# A nanobody against a cyanobacterial cupin domain

The target was the Cupin 2 conserved barrel domain-containing protein from Cyanophyceae.

Target sequence: MVQTTAIDRPFHLQLLLFNPASEQVINFEIVEYTHGQQTLYQQNVMSLGAKTELIEICDEKDVTIAVLEGYGSLTLNQEIIPLEPGRFIFIPAQMSYTLQTQTSLVFLLSRCESNLGLPEKAWAITL

Starting nanobody, numbered sequentially like the target: EVQLVESGGGVVQPGGSLRLSCVASRINVEYFKMAWYRQTPGNQRDWLATIASSGRTTYADSVKGRFTVSRDNAKNTVYLQMNSLRPEDTALYYCRDETLLYWGQGTLVTVSS

A model of the two together, with the target as the first chain:
Amino acid sequence: MVQTTAIDRPFHLQLLLFNPASEQVINFEIVEYTHGQQTLYQQNVMSLGAKTELIEICDEKDVTIAVLEGYGSLTLNQEIIPLEPGRFIFIPAQMSYTLQTQTSLVFLLSRCESNLGLPEKAWAITL
Amino acid sequence: EVQLVESGGGVVQPGGSLRLSCVASRINVEYFKMAWYRQTPGNQRDWLATIASSGRTTYADSVKGRFTVSRDNAKNTVYLQMNSLRPEDTALYYCRDETLLYWGQGTLVTVSS
């Protein structure tokens, strides 16, 4: 049996994360590591209202998206990947993606400095 | 769609001041790390200043003491106050969100001696 223990968060942030207004993009930064002025790693919880689009994002860092709640789609390299709770997606640096929500959507967004020589292939799994 | 719109650029004499504005749509600047960059012809965009969601600011050495980044969350706007302007500050100035990586279209600043 798996049990989830709730972690205390600021009350108003919990309301915003679970009830974003339509077309709103809400962000909560969990952690950022920098060296000088260069970001090495950044992790955010994002909450998007229904019918929200993030169009053609192209990141210099590797990106991981982990869907916590809601439904939508992610267009990546001519493929459309459904977004649903438990979906994990890896997007290599320099690969453009578009994200569209059907419902409100809550996900983790991680940006990590790309290692030299890594394969440039995206992948997705569902748990 | 997330958009960032810069304004406030123009022509100014050396030693003058300008305030640039970046109005955001669909994101709240309060919760995003926002930054200012500039670009001269033939060069890459240079980072100038950042305002974190916490309100902490950082600056490139070339502008520290002359430029100040700030925001007005009620107007969903990020500002760049530029004082003691020099001819080498002539550039196209951009704002950027540092999470989703959206750029504005830029606003031109010309410092003419």

Every structure and binding outcome here was computed rather than measured.

## L100F

Binder Leu100, in CDR3, rested against target Met46, Leu54 and Ile57. Predicted binding deteriorated sharply with phenylalanine there, and the starting design remained the incumbent. The mutant could not be placed reliably; perhaps the ring was too bulky for this hydrophobic patch.

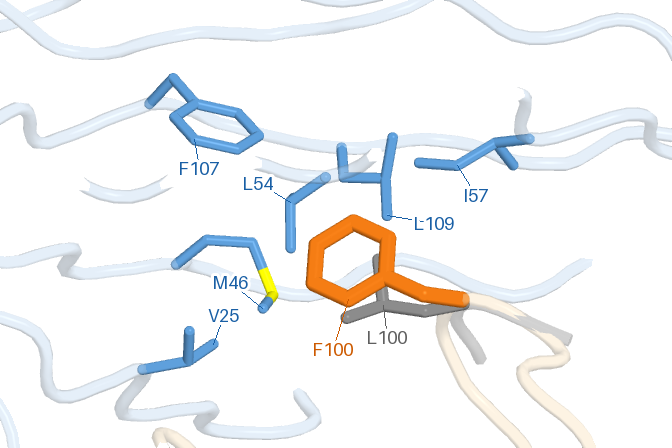
L100F near target Met46, Leu54 and Ile57, with the old side chain gray, the new one orange and target residues blue. Each close-up shows one of several predicted models, with close polar atoms joined by dashes; the description keeps to bonds found in a majority of the models.

## Y31F

In CDR1, Tyr31 hydrogen-bonded through its backbone to target Asn27. Compared with the incumbent, the phenylalanine mutant gained predicted affinity and replaced it. The backbone bond persisted, so the contacts did not explain the gain.

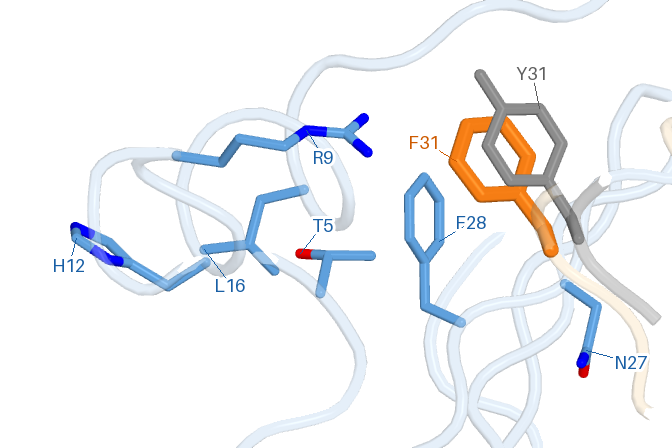
Y31F with target Asn27 and Phe28.

## E30R + F31Y + T58N + L100I

Binder Glu30 had no stable partner, Phe31 bonded to target Asn27, Thr58 in CDR2 grazed Gln37, and Leu100 occupied the hydrophobic patch. With these changes, predicted binding weakened greatly, and the incumbent stayed. Ile100 reached only target Leu54, though binder Thr99 picked up Asn44 and Met46. CDR3 may have reseated, but no single change could be blamed.

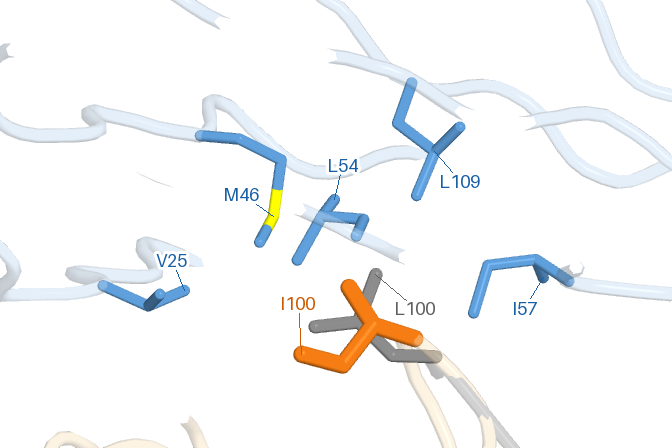
L100I with target Met46, Leu54 and Ile57.

## L101I

Binder Leu101 lay against target Asp59 and Arg111. All told, the isoleucine mutant was predicted to bind about as well, and it was not adopted. Both contacts survived, suggesting that either isomer fitted. Binder Arg96 gained a salt bridge to target Glu60 but also approached the like-charged Arg111.

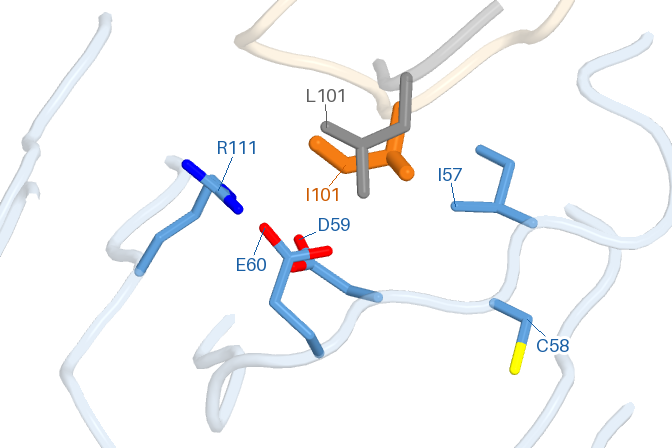
L101I with target Asp59, Glu60 and Arg111.

## L100I + L101I

These binder leucines covered target Met46, Leu54 and Ile57, and Asp59 and Arg111, respectively. For predicted binding, the pair was beneficial, and this mutant became the incumbent. The isoleucines kept those partners, the Arg96 salt bridge reappeared, and binder Glu98 added a backbone hydrogen bond to target Gln42. Since L101I alone was neutral, Ile100 apparently helped in its company, perhaps because β-branching steadied the loop.

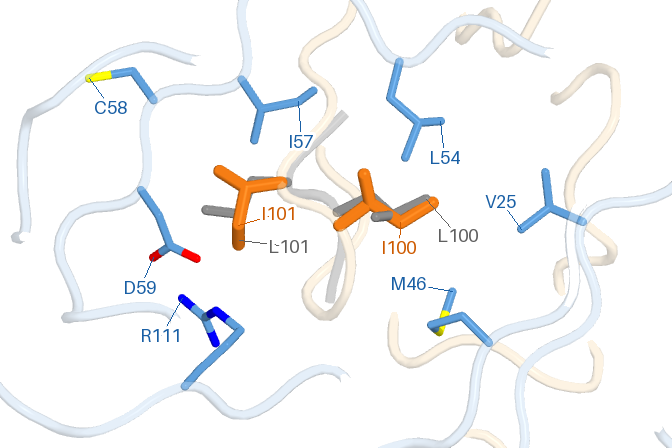
L100I + L101I with target Met46, Leu54, Ile57, Asp59 and Arg111.

## R26P + F31H + T99R + Y102N

Binder Arg26 hydrogen-bonded to target Glu23, Val25 and Thr52, and Phe31 to Asn27. Thr99 touched target Gln42, Asn44 and Met46, while Tyr102 lay on Leu54 and Ile57 and bonded to the Glu53 and Ile55 backbone. Predicted affinity was severely compromised, leaving the incumbent in place. No dependable pose emerged. Proline's lack of a backbone NH was one possible cause among several.

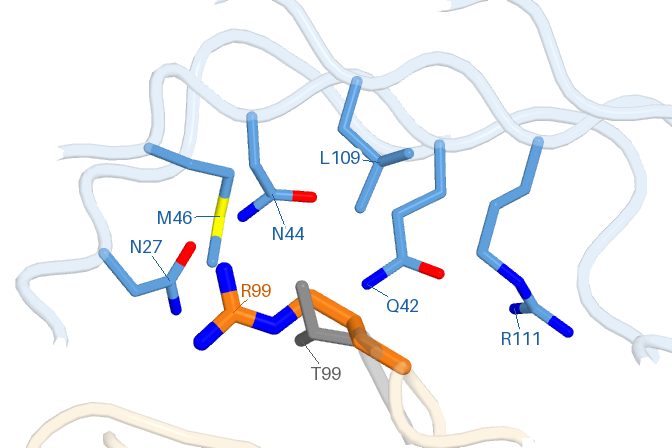
T99R, laid onto the earlier design's pose, with target Gln42, Asn44 and Met46.

## N28V + E30K + T58G + Y102V

Binder Asn28 only brushed target Gln24, Glu30 and Thr58 had no lasting contacts, and Tyr102 engaged the stretch from Glu53 to Ile57. Predicted binding improved, and all four changes were carried forward.

Val28 packed against target Gln24 and Ile26 and formed a main-chain hydrogen bond with Val25, while binder Phe31 settled onto Ile26 and Asn27. Val102 gave up the tyrosine's hydrogen bonds, but binder Val2 now reached target Leu54. Lys30 and Gly58 touched little or nothing. Valine's preference for extended backbone may have helped CDR1 pair with the target strand, though no change was isolated.

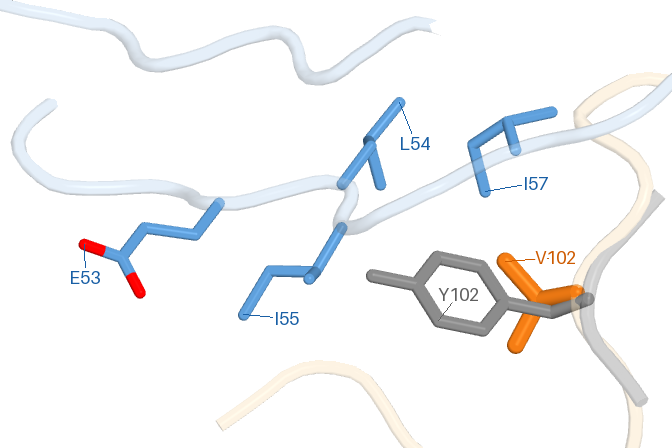
Y102V with target Glu53, Leu54, Ile55 and Ile57.

## F31L + F32Y + K33R + I100R

Binder Phe31 and Phe32 covered target Ile26 and Asn27, with Phe32 also reaching Val25 and Met46. Lys33 paired with target Glu32 and Thr39, and Ile100 sat on Met46 and Leu54. Against the incumbent, this mutant lost much predicted affinity and was dropped. It had no convincing pose; putting arginine's charge into a hydrophobic site may have contributed.

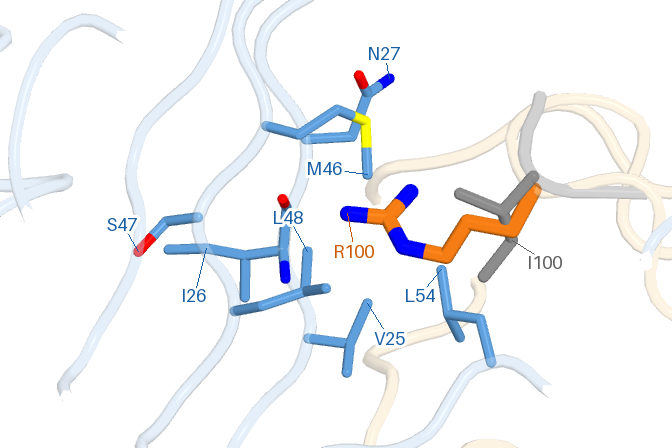
I100R, laid onto the earlier design's pose, with target Val25, Met46 and Leu54.

## F31S + G58N + I100T + I101L

Binder Phe31 lay on target Ile26 and Asn27, Gly58 skimmed Gln37, Ile100 met Met46 and Leu54, and Ile101 met Ile57, Asp59 and Arg111. Once these changes were introduced, predicted binding weakened greatly, and none was kept. Leu101 retained its partners, but Ser31 preserved only the backbone bond, Thr100 lost target Met46, and Val28 lost its Val25 bond. The smaller, polar side chains probably buried too little surface.

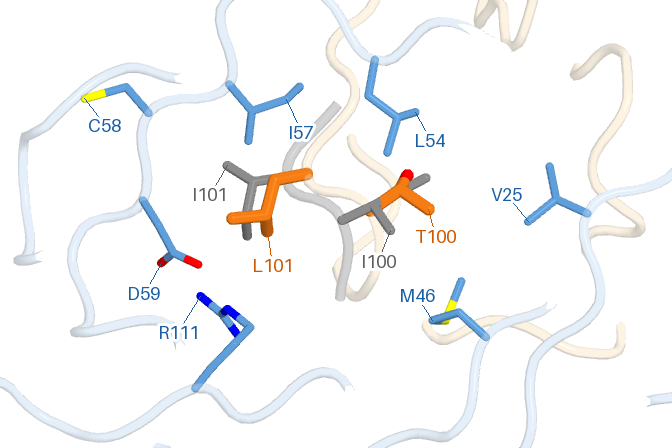
I100T and I101L with target Met46, Leu54, Ile57, Asp59 and Arg111.

## K33H

Binder Lys33 formed a salt bridge with target Glu32 and a hydrogen bond with Thr39. Overall, the histidine mutant was predicted to bind far more weakly, so lysine stayed. His33 hydrogen-bonded to target Glu29 and Glu32, but the salt bridge vanished, as did Val28's bond to target Val25. A short, mostly neutral ring evidently could not replace lysine's reach and charge.

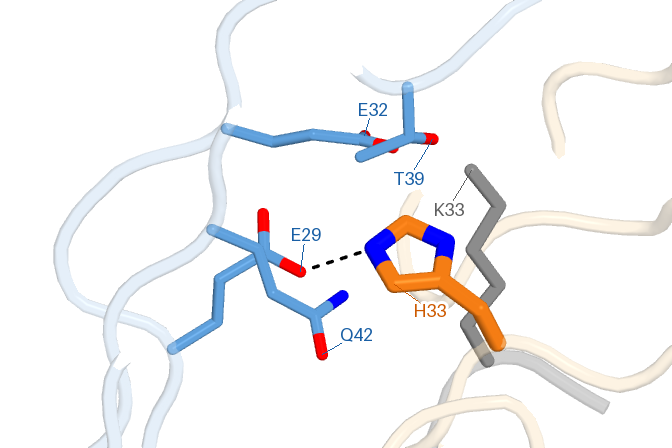
K33H with target Glu29, Glu32 and Thr39.

## V28I + I100V + I101L + V102S

Binder Val28 held target Gln24, Val25 and Ile26, the two isoleucines anchored CDR3 on Met46, Leu54, Ile57, Asp59 and Arg111, and Val102 grazed Leu54 and Ile57. For predicted binding, these changes were strongly detrimental, and they were discarded. Ile28 lost the main-chain bond, Val100 lost target Met46, and Ser102 had no stable contact. Even a methyl group's difference may have mattered at 28 or 100.

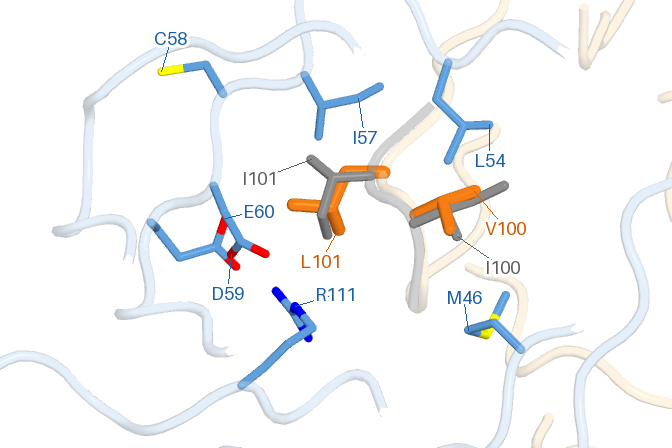
I100V and I101L with target Met46, Leu54, Ile57, Asp59 and Arg111.

## F31Y

Binder Phe31 packed against target Ile26 and Asn27, with a backbone bond to the latter. Predicted affinity was essentially unaltered by tyrosine, and the incumbent stood. Every contact persisted, so phenylalanine's earlier advantage seemed to depend on the surrounding sequence.

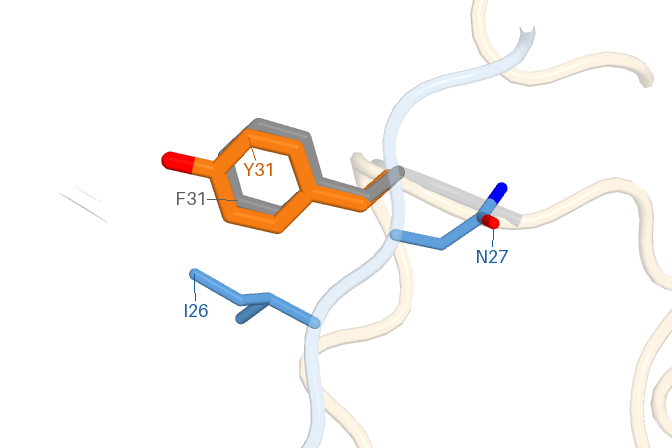
F31Y with target Ile26 and Asn27.

## V28N + I101L

Binder Val28 lay along target Gln24 to Ile26, and Ile101 against Ile57, Asp59 and Arg111. Predicted binding deteriorated sharply, and the mutant was set aside. Leu101 kept its contacts, whereas Asn28 merely brushed target Gln24 and binder Phe31 lost its packing. Since the isomers at 101 had been comparable earlier, position 28 was the likelier cause.

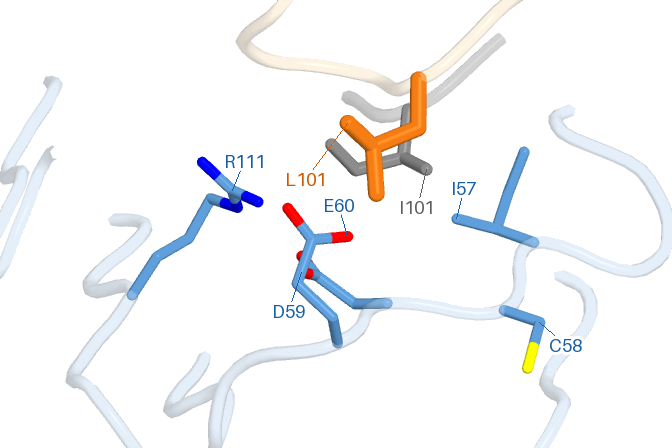
I101L with target Ile57, Asp59 and Arg111.

## R26K + F31N + K33L + I101A

Binder Arg26 bonded to target Glu23, Val25 and Thr52, Phe31 to Asn27, and Lys33 to Glu32 and Thr39; Ile101 touched Ile57, Asp59 and Arg111. Relative to the incumbent, the mutant showed a large loss of predicted affinity and was not kept. Its placement was unreliable, plausibly because a charge and two packing side chains had gone at once.

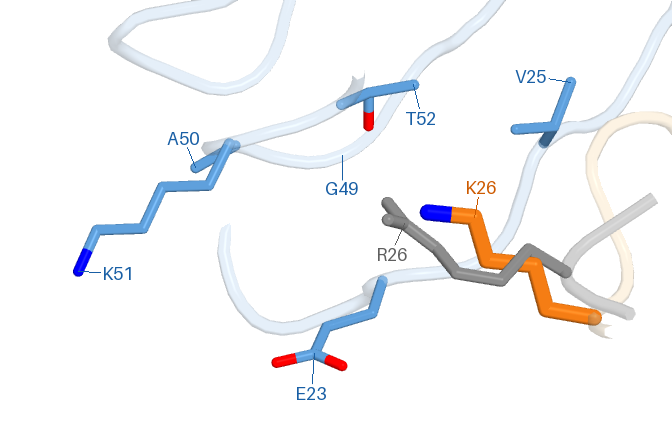
R26K, laid onto the earlier design's pose, with target Glu23, Val25 and Thr52.

## R26Y + I27L + G58R + Y59H

Binder Arg26 made its hydrogen bonds around target Glu23, Ile27 rested on Val25, and Gly58 and Tyr59 skimmed Gln37. With these replaced, predicted binding weakened greatly, and the incumbent remained. Tyr26 packed against target Val25 without arginine's bonds, Leu27 hardly reached it, and Phe31 lost its Asn27 bond. Arg58 and His59 made only glancing contacts. CDR1 had probably slipped along the strand.

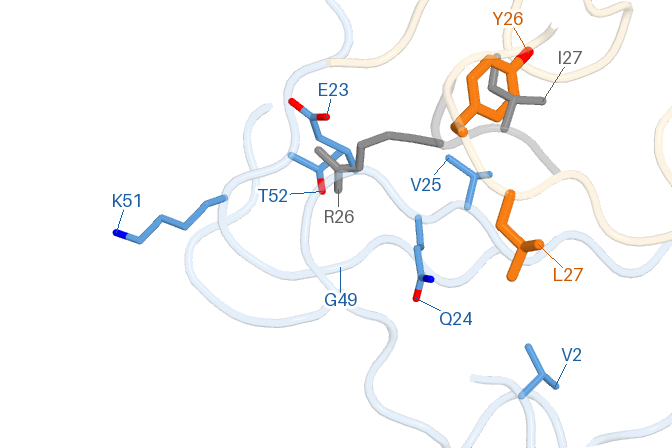
R26Y and I27L with target Glu23, Val25 and Thr52.

## T99Y + I100N

Binder Thr99 touched target Asn44, and Ile100 touched Met46 and Leu54. Taken together, the changes gave far weaker predicted binding and were rejected. No trustworthy pose was found. Tyrosine may have crowded the loop, or asparagine may have been too polar for the patch.

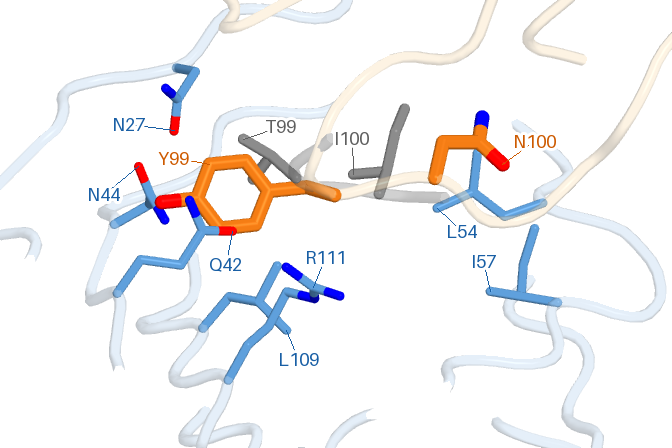
T99Y + I100N, laid onto the earlier design's pose, with target Asn44, Leu54 and Ile57.

## F32W + S53R

Binder Phe32 spanned target Val25, Ile26, Asn27 and Met46, while Ser53 in CDR2 grazed Glu29. The pair was detrimental to predicted binding and was not adopted. Arg53 gained contacts with target Asn27 and Glu29, but Trp32 and Val28 both lost Ile26, and Val28's main-chain bond disappeared. The larger ring may have pried CDR1 away, although the two changes were not separated.

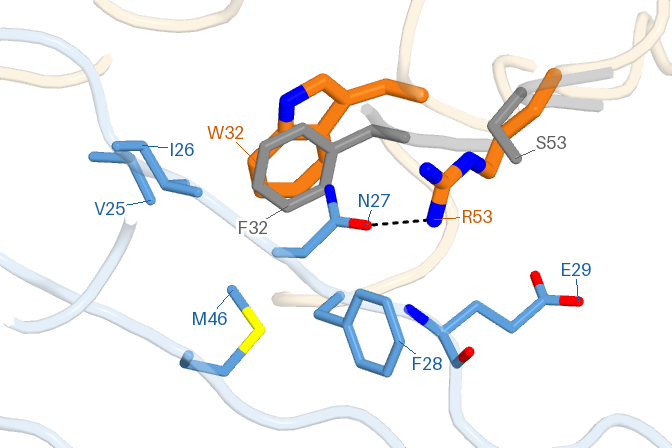
F32W + S53R with target Val25, Ile26, Asn27, Glu29 and Met46.

## The best design

The best design carried N28V + E30K + Y31F + T58G + L100I + L101I + Y102V. It had a confidently modelled interface and was predicted to bind far better than the start.

Final sequence: EVQLVESGGGVVQPGGSLRLSCVASRIVVKFFKMAWYRQTPGNQRDWLATIASSGRTGYADSVKGRFTVSRDNAKNTVYLQMNSLRPEDTALYYCRDETIIVWGQGTLVTVSS

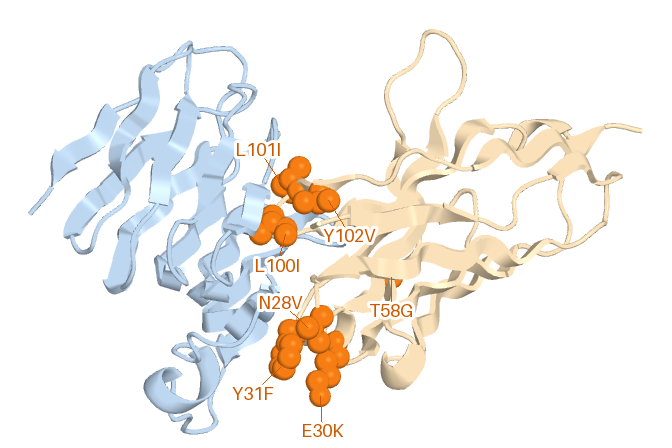
The final complex, with the target pale blue, the binder pale orange and side chains that differ from the start as orange spheres.

## What this target wants

The predictions favored a CDR1 lying closely along target Glu23 to Asn27, with a hydrogen-bonding arginine at binder position 26, isoleucine at 27, valine at 28, phenylalanine or tyrosine at 31, and phenylalanine at 32. Position 33 needed lysine's reach and charge for target Glu32, the clearest preference from a single CDR1 change.

In CDR3, they favored isoleucine at binder position 100, spanning target Met46 and Leu54, beside a small Thr99 and a branched aliphatic residue at 101 against Ile57, Asp59 and Arg111. Positions 30 and 58 made little contact, and Tyr102's hydrogen bonds appeared dispensable.

The predictions argued against an aromatic ring at 100, histidine at 33, and anything that loosened Val28's main-chain pairing with target Val25. Small, polar or charged residues at 31 and 100 also fared poorly, though only in combination with other changes.